The starting design was a 119-residue nanobody (VHH) directed at an autotransporter from Solirubrobacterales, of which the sequence below may be a single domain.

Target: MATSSATATGRDRPVKEHVDLVLVKKSGMTKFEHKGRATGTVAGTVRSRITLTHSVVLKGTVTITTAAGAVRMTVDGRARSLGLRTKFTGKATIAGGTGRYAKATGVGRFTGVVNRDTWHATIDATGTYRY

Starting design: QVQLVESGGGLVQAGGSLRLSCAASGYTFSSAQHGWYRQAPGKERELVAGIGPSGDLTYYADSVKGRFTISRDNAKNTVYLQMNSLKPEDTAVYYCAAFSTELSDPPYWGQGTQVTVSS

A model of the two together, with the target as the first chain:
Amino acid sequence: MATSSATATGRDRPVKEHVDLVLVKKSGMTKFEHKGRATGTVAGTVRSRITLTHSVVLKGTVTITTAAGAVRMTVDGRARSLGLRTKFTGKATIAGGTGRYAKATGVGRFTGVVNRDTWHATIDATGTYRY
Amino acid sequence: QVQLVESGGGLVQAGGSLRLSCAASGYTFSSAQHGWYRQAPGKERELVAGIGPSGDLTYYADSVKGRFTISRDNAKNTVYLQMNSLKPEDTAVYYCAAFSTELSDPPYWGQGTQVTVSS
Repeated sequence: MATSSATATGRDRPVKEHVDLVLVKKSGMTKFEHKGRATGTVAGTVRSRITLTHSVVLKGTVTITTAAGAVRMTVDGRARSLGLRTKFTGKATIAGGTGRYAKATGVGRFTGVVNRDTWHATIDATGTYRY
Repeated sequence: QVQLVESGGGLVQAGGSLRLSCAASGYTFSSAQHGWYRQAPGKERELVAGIGPSGDLTYYADSVKGRFTISRDNAKNTVYLQMNSLKPEDTAVYYCAAFSTELSDPPYWGQGTQVTVSS
């Protein structure tokens, strides 16, 4: 209710993540699933589902799973370069979570590099979150 | 104002060749990456070939490797796509694209040029 601010607790906290992703499934050049690992502020295993439009616009979901709970994010990005190693940049927004992260909110920016032969990727992200 | 103007499209028999050109203006051409994309009716626009600012970092889609060659001439602010051994499945509108840190929402696109390959 409107008075829930009486229990306000956390402050926004900085987050820094490094993520390594390998391709699990690819449907043509438009849909991709990856798995991998996140290290940094929220460390755990990662799964993602990504839609790529016109080889340029990236949208999807990413989940980091830890022993203490999971964080689910939406991602929205765009290609910034061409070639075998393609740079993407964009925004990640927490869309939900479980356990420790059940009430998590946050926003960050990411830079990723995708290998267009294997579709493996490395991602670096920074931002702020509250949980 | 950024402009990319494609030319060189047309009708060609299977097995033939075409050379596309993309004349660029309105940004620092020599520091930008460029690509050729294509879009067939009812399909998503796809990256066909890409080239880095110096011309030595190229990329080709598997469907065109060995048949298409991207190149650039920084003195003329022009990007080229040499298309050899054309097949009917190469039929599409071909678009030039520019990627640069000067551009707030890359890529910038040209208007496209039609390539039609008859069997």

All structures and changes in binding were predicted by computation, and none was confirmed by measurement. Residues are numbered sequentially along each chain, not by an antibody scheme, and every mutation was in the binder.

The binder gathered Tyr37, Leu47 and Phe99 around Leu82 in a target loop, whose backbone also hydrogen-bonded to binder Gln33. Tyr59 in CDR2 lay against target Gly83, Leu84 and Arg116. In CDR3, Asp105 formed a salt bridge with target Arg78, the Pro106 backbone hydrogen-bonded to that arginine, and Pro107 rested on target Val56. Framework residues Glu44 and Arg45 held target His54.

## Trial 1: positions 59, 99, 105 and 106

Tyrosine 59 to phenylalanine, phenylalanine 99 to histidine, aspartate 105 to glycine and proline 106 to threonine were set against the start, which kept the predicted binding advantage. The variant could not be placed reliably. It lacked the charge that had paired with target Arg78 and had a more polar ring at 99, but no single cause could be isolated.

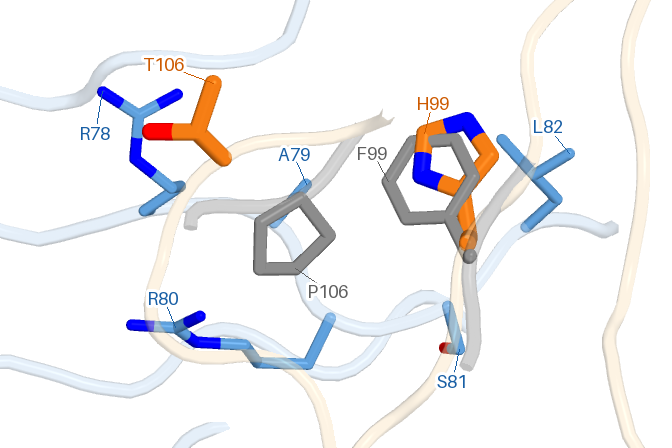
Phenylalanine 99 to histidine and proline 106 to threonine, overlaid on the earlier pose, with old side chains in gray, new ones in orange and target Arg78 to Leu82 in blue. Dashes in these pictures mark polar contacts in a single prediction; the description keeps to bonds found in a majority of the models.

## Trial 2: positions 35 and 59

Applied to the starting design, glycine 35 to serine with tyrosine 59 to tryptophan was predicted to be detrimental to binding. Gly35 in CDR1 had grazed target Leu82, and Tyr59 had covered the next loop residues. No dependable pose emerged, so crowding by either larger side chain remained a conjecture.

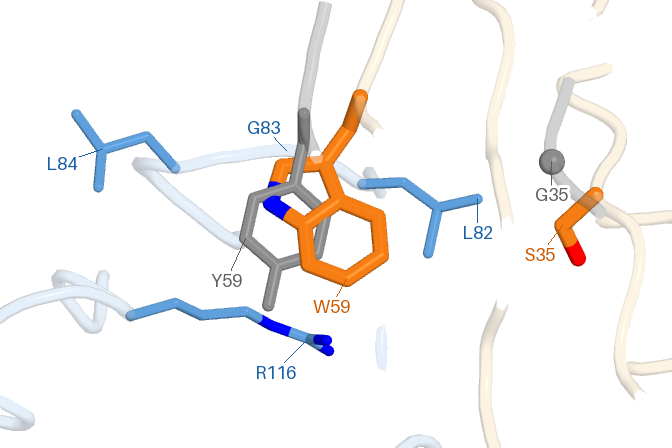
Tyrosine 59 to tryptophan and glycine 35 to serine, with target Leu82, Gly83, Leu84 and Arg116.

## Trial 3: position 50

The computed verdict on glycine 50 to aspartate was reduced binding. This CDR2 glycine had sat just within reach of target Leu82. The new contacts were uncertain, but burying a carboxylate beside a leucine would probably be costly.

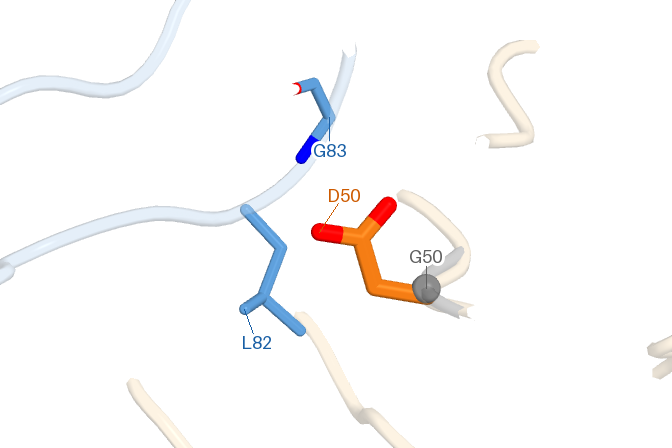
Glycine 50 to aspartate, overlaid on the earlier pose beside target Leu82 and Gly83.

## Trial 4: position 50

With glycine 50 to leucine, predicted binding worsened. Again the pose was unresolved. Since both a charged and a hydrophobic replacement lost, space beside target Leu82 may have mattered more than polarity.

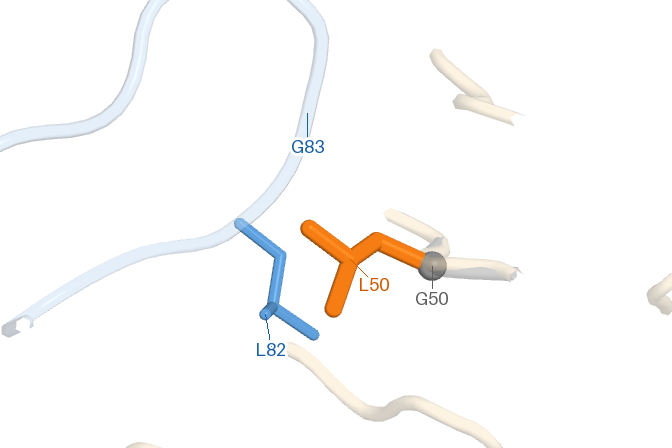
Glycine 50 to leucine, overlaid on the earlier pose beside target Leu82 and Gly83.

## Trial 5: positions 59, 99, 105 and 106

Tyrosine 59 to histidine, phenylalanine 99 to leucine, aspartate 105 to threonine and proline 106 to arginine were predicted to make a looser binder than the running best. No trustworthy pose was found. Removing an acid and adding an arginine near target Arg78 and Arg80 may have caused repulsion, though the four effects were inseparable.

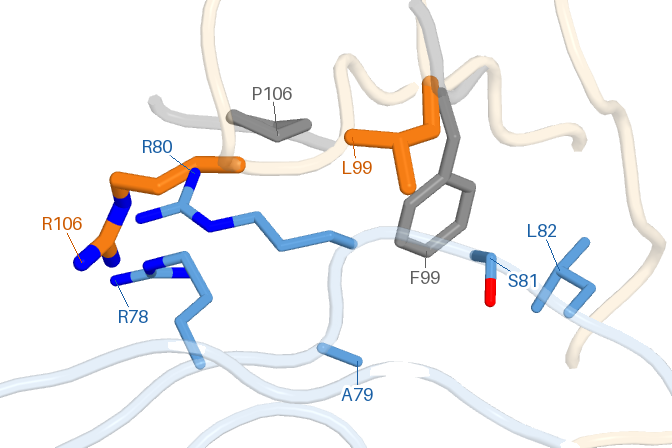
Phenylalanine 99 to leucine and proline 106 to arginine, overlaid on the earlier pose along target Arg78 to Leu82.

## Trial 6: positions 99 and 104

For phenylalanine 99 to serine with serine 104 to methionine, the predicted advantage went to the running best. Phe99 had leaned on target Ala79, Arg80 and Leu82, whereas Ser104 had only brushed Arg80. The variant's placement was uncertain, but lost hydrophobic packing at 99 was a plausible cost.

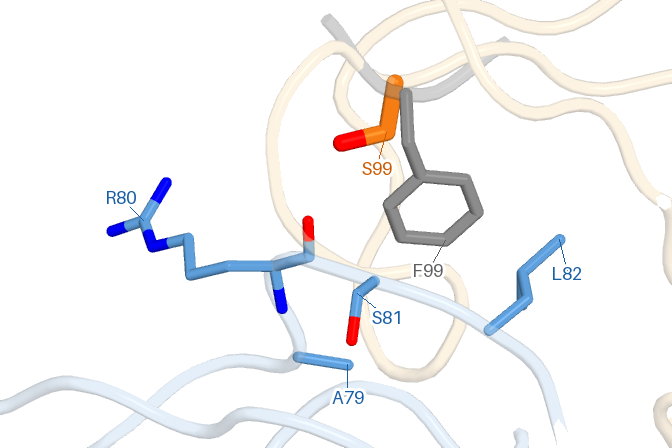
Phenylalanine 99 to serine, overlaid on the earlier pose along target Ala79 to Leu82.

## Trial 7: positions 99 and 101

Phenylalanine 99 to leucine with threonine 101 to valine was predicted to be highly beneficial for binding, and the variant became the running best. Leu99 kept target Leu82 and traded Ala79 and Arg80 for Val56 and Ser81. Neither residue at 101 held a steady contact.

Binder Tyr37 now lay against target His54 and hydrogen-bonded to its backbone, while binder Leu47 reached target Ser55. The hydrogen bonds from binder Gln33 and Glu44 were lost, as was Arg45's packing. Leucine may have fitted better between target Val56 and Leu82, though Val101 could have helped by shaping CDR3.

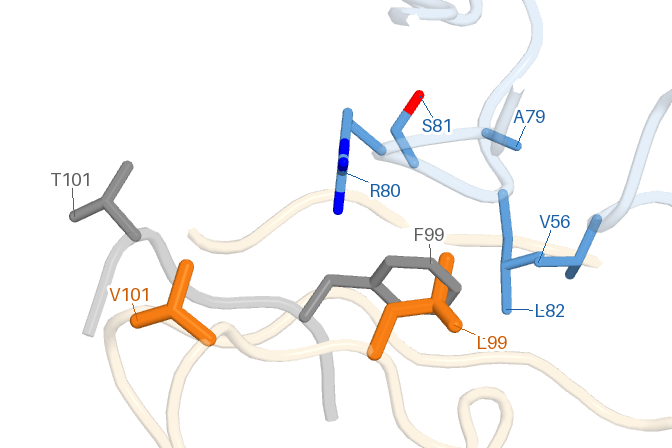
Phenylalanine 99 to leucine and threonine 101 to valine, with target Val56 and Ala79 to Leu82.

## Trial 8: position 31

The computed verdict on serine 31 to threonine was essentially unchanged binding, and the mutation was not kept. Neither side chain at this CDR1 position engaged the target consistently.

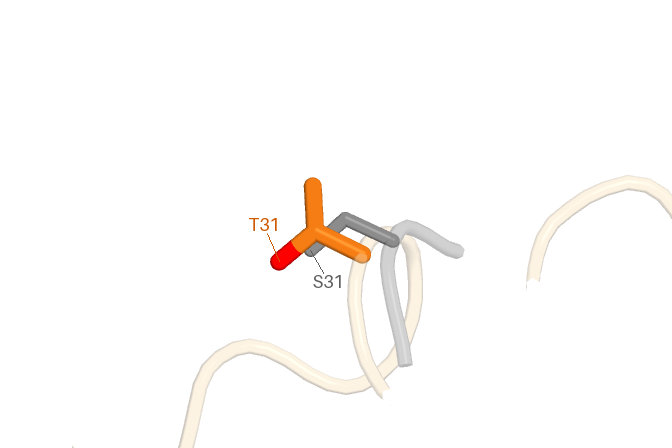
Serine 31 to threonine, with no target residue near enough to draw.

## Trial 9: positions 33 and 59

After glutamine 33 to methionine and tyrosine 59 to tryptophan, predicted binding worsened sharply. Gln33 had rested on target Ser81, and Tyr59 on target Gly83, Leu84 and Arg116. The variant had no reliable pose. A second loss involving tryptophan suggested a poor fit at 59, although it was never tested alone.

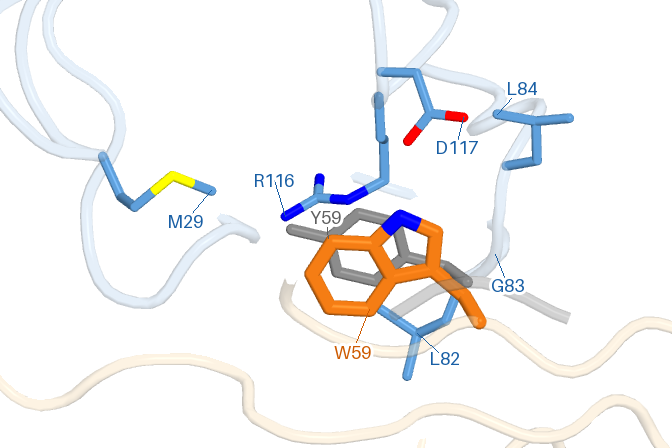
Tyrosine 59 to tryptophan, with target Met29, Leu82 to Leu84, Arg116 and Asp117.

## Trial 10: position 57

Leucine 57 to serine was predicted to make a tighter binder and was carried forward. Leu57 had shared a backbone hydrogen bond with target Leu84. Ser57 only skimmed target Gly83, Leu84 and Arg85, and the bond passed to binder Thr58. A smaller, polar side chain may have let CDR2 settle more comfortably along the target backbone.

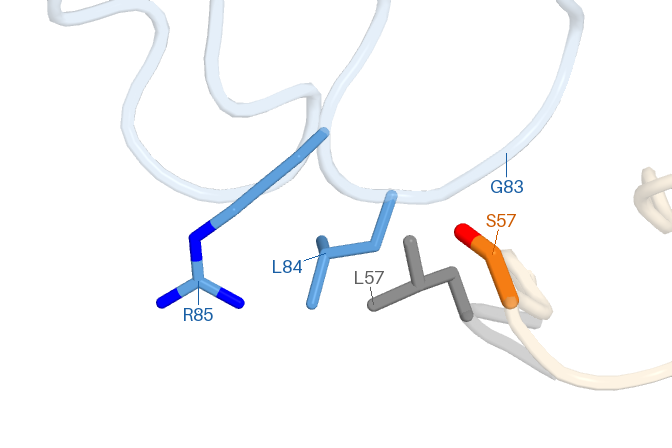
Leucine 57 to serine, with target Gly83, Leu84 and Arg85.

## Trial 11: positions 59 and 105

Tyrosine 59 to asparagine with aspartate 105 to proline left the running best with a large predicted advantage. The variant's contacts were unresolved. Asp105 no longer had a steady target partner, so losing the ring against target Leu84 and Arg116 was a plausible cause, though proline could also have distorted CDR3.

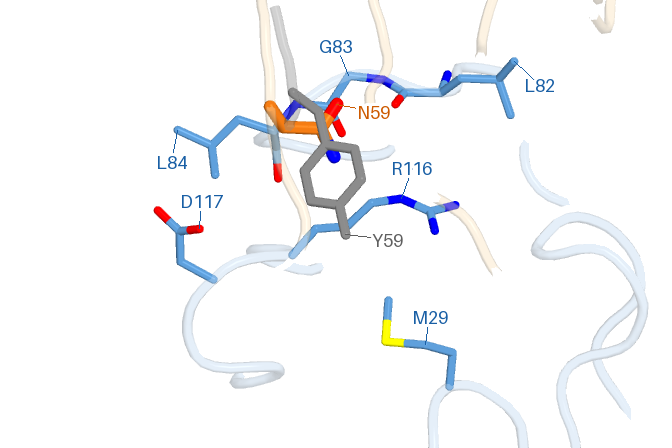
Tyrosine 59 to asparagine, with target Met29, Leu82 to Leu84, Arg116 and Asp117.

## Trial 12: positions 99 and 107

Leucine 99 to glutamine with proline 107 to leucine was predicted to be strongly detrimental to binding. In the running best, Leu99 touched target Arg80, Ser81 and Leu82. Gln99 kept only Arg80 and added a hydrogen bond to the target Ala79 backbone, apparently a poor exchange for hydrophobic contact. Leu107 stayed on target Val56, while binder Thr58 lost its backbone bond.

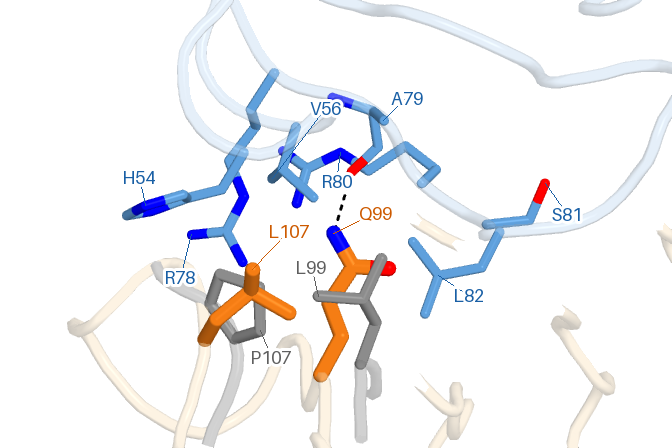
Leucine 99 to glutamine and proline 107 to leucine, with target His54, Val56 and Arg78 to Leu82.

## Trial 13: positions 33, 50, 58 and 99

The computed verdict on glutamine 33 to aspartate, glycine 50 to phenylalanine, threonine 58 to tyrosine and leucine 99 to arginine was greatly reduced binding. The binder took a different pose: Asp33 formed a salt bridge with target Arg116, Phe50 met target Met29, Arg99 moved to target His54, and Tyr58 had no steady partner. Added bulk and charge around target Leu82 probably disfavored the earlier arrangement.

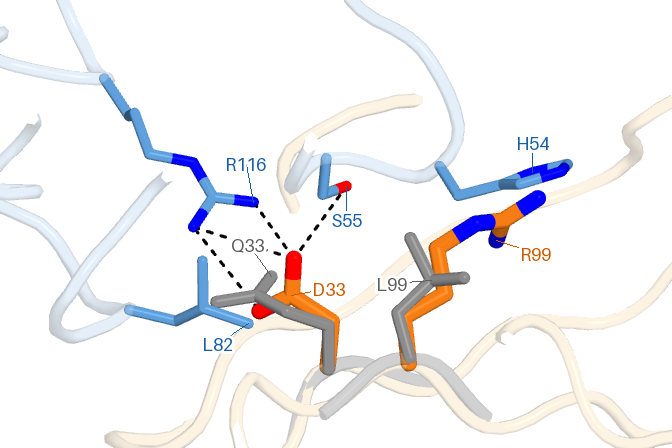
Leucine 99 to arginine and glutamine 33 to aspartate, with the old binder overlaid on the new pose near target His54, Ser55, Leu82 and Arg116.

## Trial 14: position 31

When serine 31 to threonine was retried with Ser57 in place, predicted binding held roughly level, and the running best stood. Position 31 still had no steady contact. Elsewhere, binder Pro106 gained packing against target Arg78, and binder Thr58 lost its bond to target Leu84.

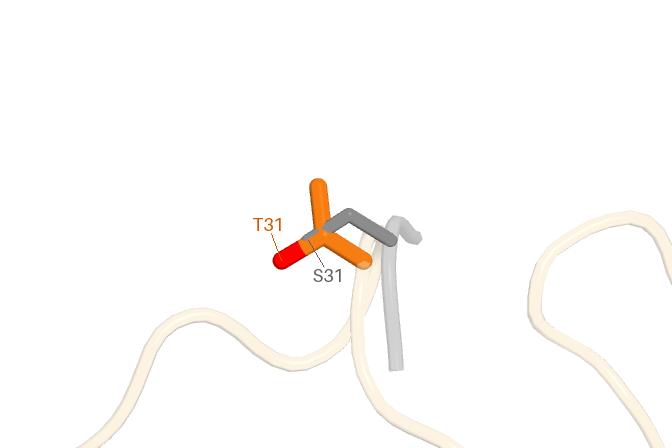
Serine 31 to threonine, with no target residue within drawing range.

## Trial 15: positions 57, 58, 59 and 99

Serine 57 to lysine, threonine 58 to aspartate, tyrosine 59 to phenylalanine and leucine 99 to phenylalanine were predicted to make a far looser binder. CDR2 lost its backbone bond to target Leu84, and Phe59 retained only target Gly83. Phe99 resumed its original contacts, and binder Tyr37 left target His54 for Val56. That reversal suggested position 99 influenced how the framework sat, although the CDR2 changes could also explain the loss.

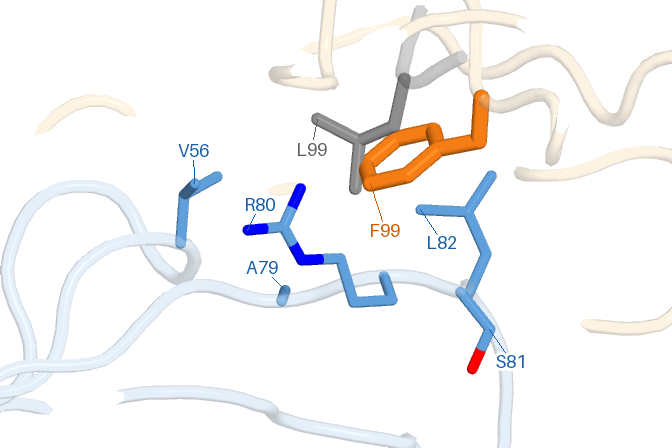
Leucine 99 to phenylalanine, with target Val56 and Ala79 to Leu82.

## Trial 16: positions 99 and 107

Leucine 99 to serine with proline 107 to valine fell far behind the running best in predicted binding. Ser99 hydrogen-bonded to target Arg78 but gave up leucine's packing, while Val107 kept target Val56. Binder Gln33 gained loop contacts, but Leu47 lost target Arg116 and Tyr59 lost target Leu84. Once more, a polar contact at 99 seemed unable to replace a hydrophobic one.

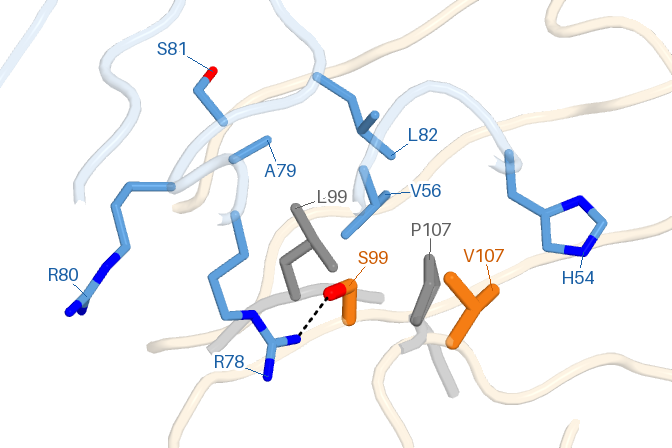
Leucine 99 to serine and proline 107 to valine, with target His54, Val56 and Arg78 to Leu82.

## Trial 17: positions 31, 51, 56 and 107

Together, serine 31 to threonine, isoleucine 51 to leucine, aspartate 56 to arginine and proline 107 to leucine were predicted to benefit binding, and all four were kept. Binder Thr31 and Arg56 made no steady contact, Leu51 grazed target Gly83 as well as Leu82, and Leu107 remained on target Val56.

Binder Pro53 now met target Ser81, and binder Ser57 hydrogen-bonded to the target Arg85 backbone, while Thr58 lost its backbone bond. CDR2 may have reseated, but the mutated residues' own contacts did not explain the gain.

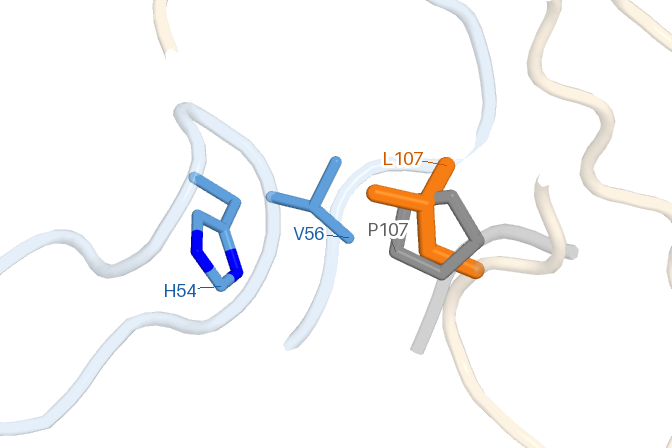
Proline 107 to leucine, with target His54 and Val56.

## The resulting design

The trial 17 variant was best overall and was predicted to bind far better than the start. It carried Thr31, Leu51, Arg56, Ser57, Leu99, Val101 and Leu107.

Final design: QVQLVESGGGLVQAGGSLRLSCAASGYTFSTAQHGWYRQAPGKERELVAGLGPSGRSTYYADSVKGRFTISRDNAKNTVYLQMNSLKPEDTAVYYCAALSVELSDPLYWGQGTQVTVSS

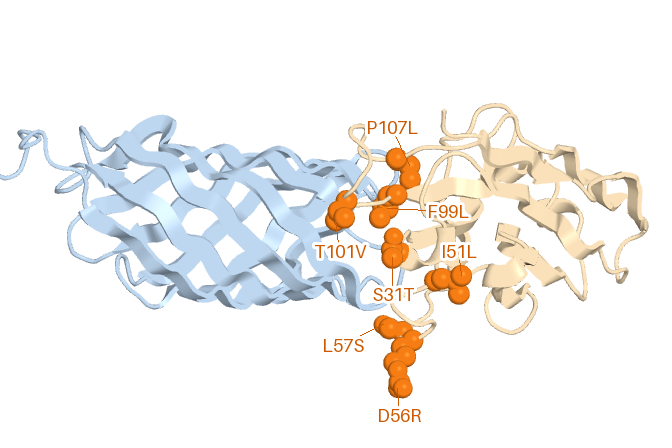
The final complex, with the target in pale blue, the binder in pale orange and side chains that differ from the start as orange spheres.

The predictions favored a binder that enclosed target Leu82 with Leu47 and Leu99, the latter also reaching target Val56 alongside a nonpolar residue at 107. On one flank, the binder's aromatic Tyr37 and Trp109 held target His54. On the other, a small Ser57 bonded to the backbone of target Leu84 and Arg85, and Tyr59 covered target Gly83, Leu84 and Arg116. Binder Lys65 paired with target Asp117, although binder Asp62 placed a like charge nearby.

The predictions disfavored replacing binder Gly50 with a larger residue. Every variant that replaced Tyr59 or put a polar or charged residue at 99 also lost, though always with other mutations present. On that evidence, this target favored glycine at 50, a small residue at 57, tyrosine at 59 and leucine at 99.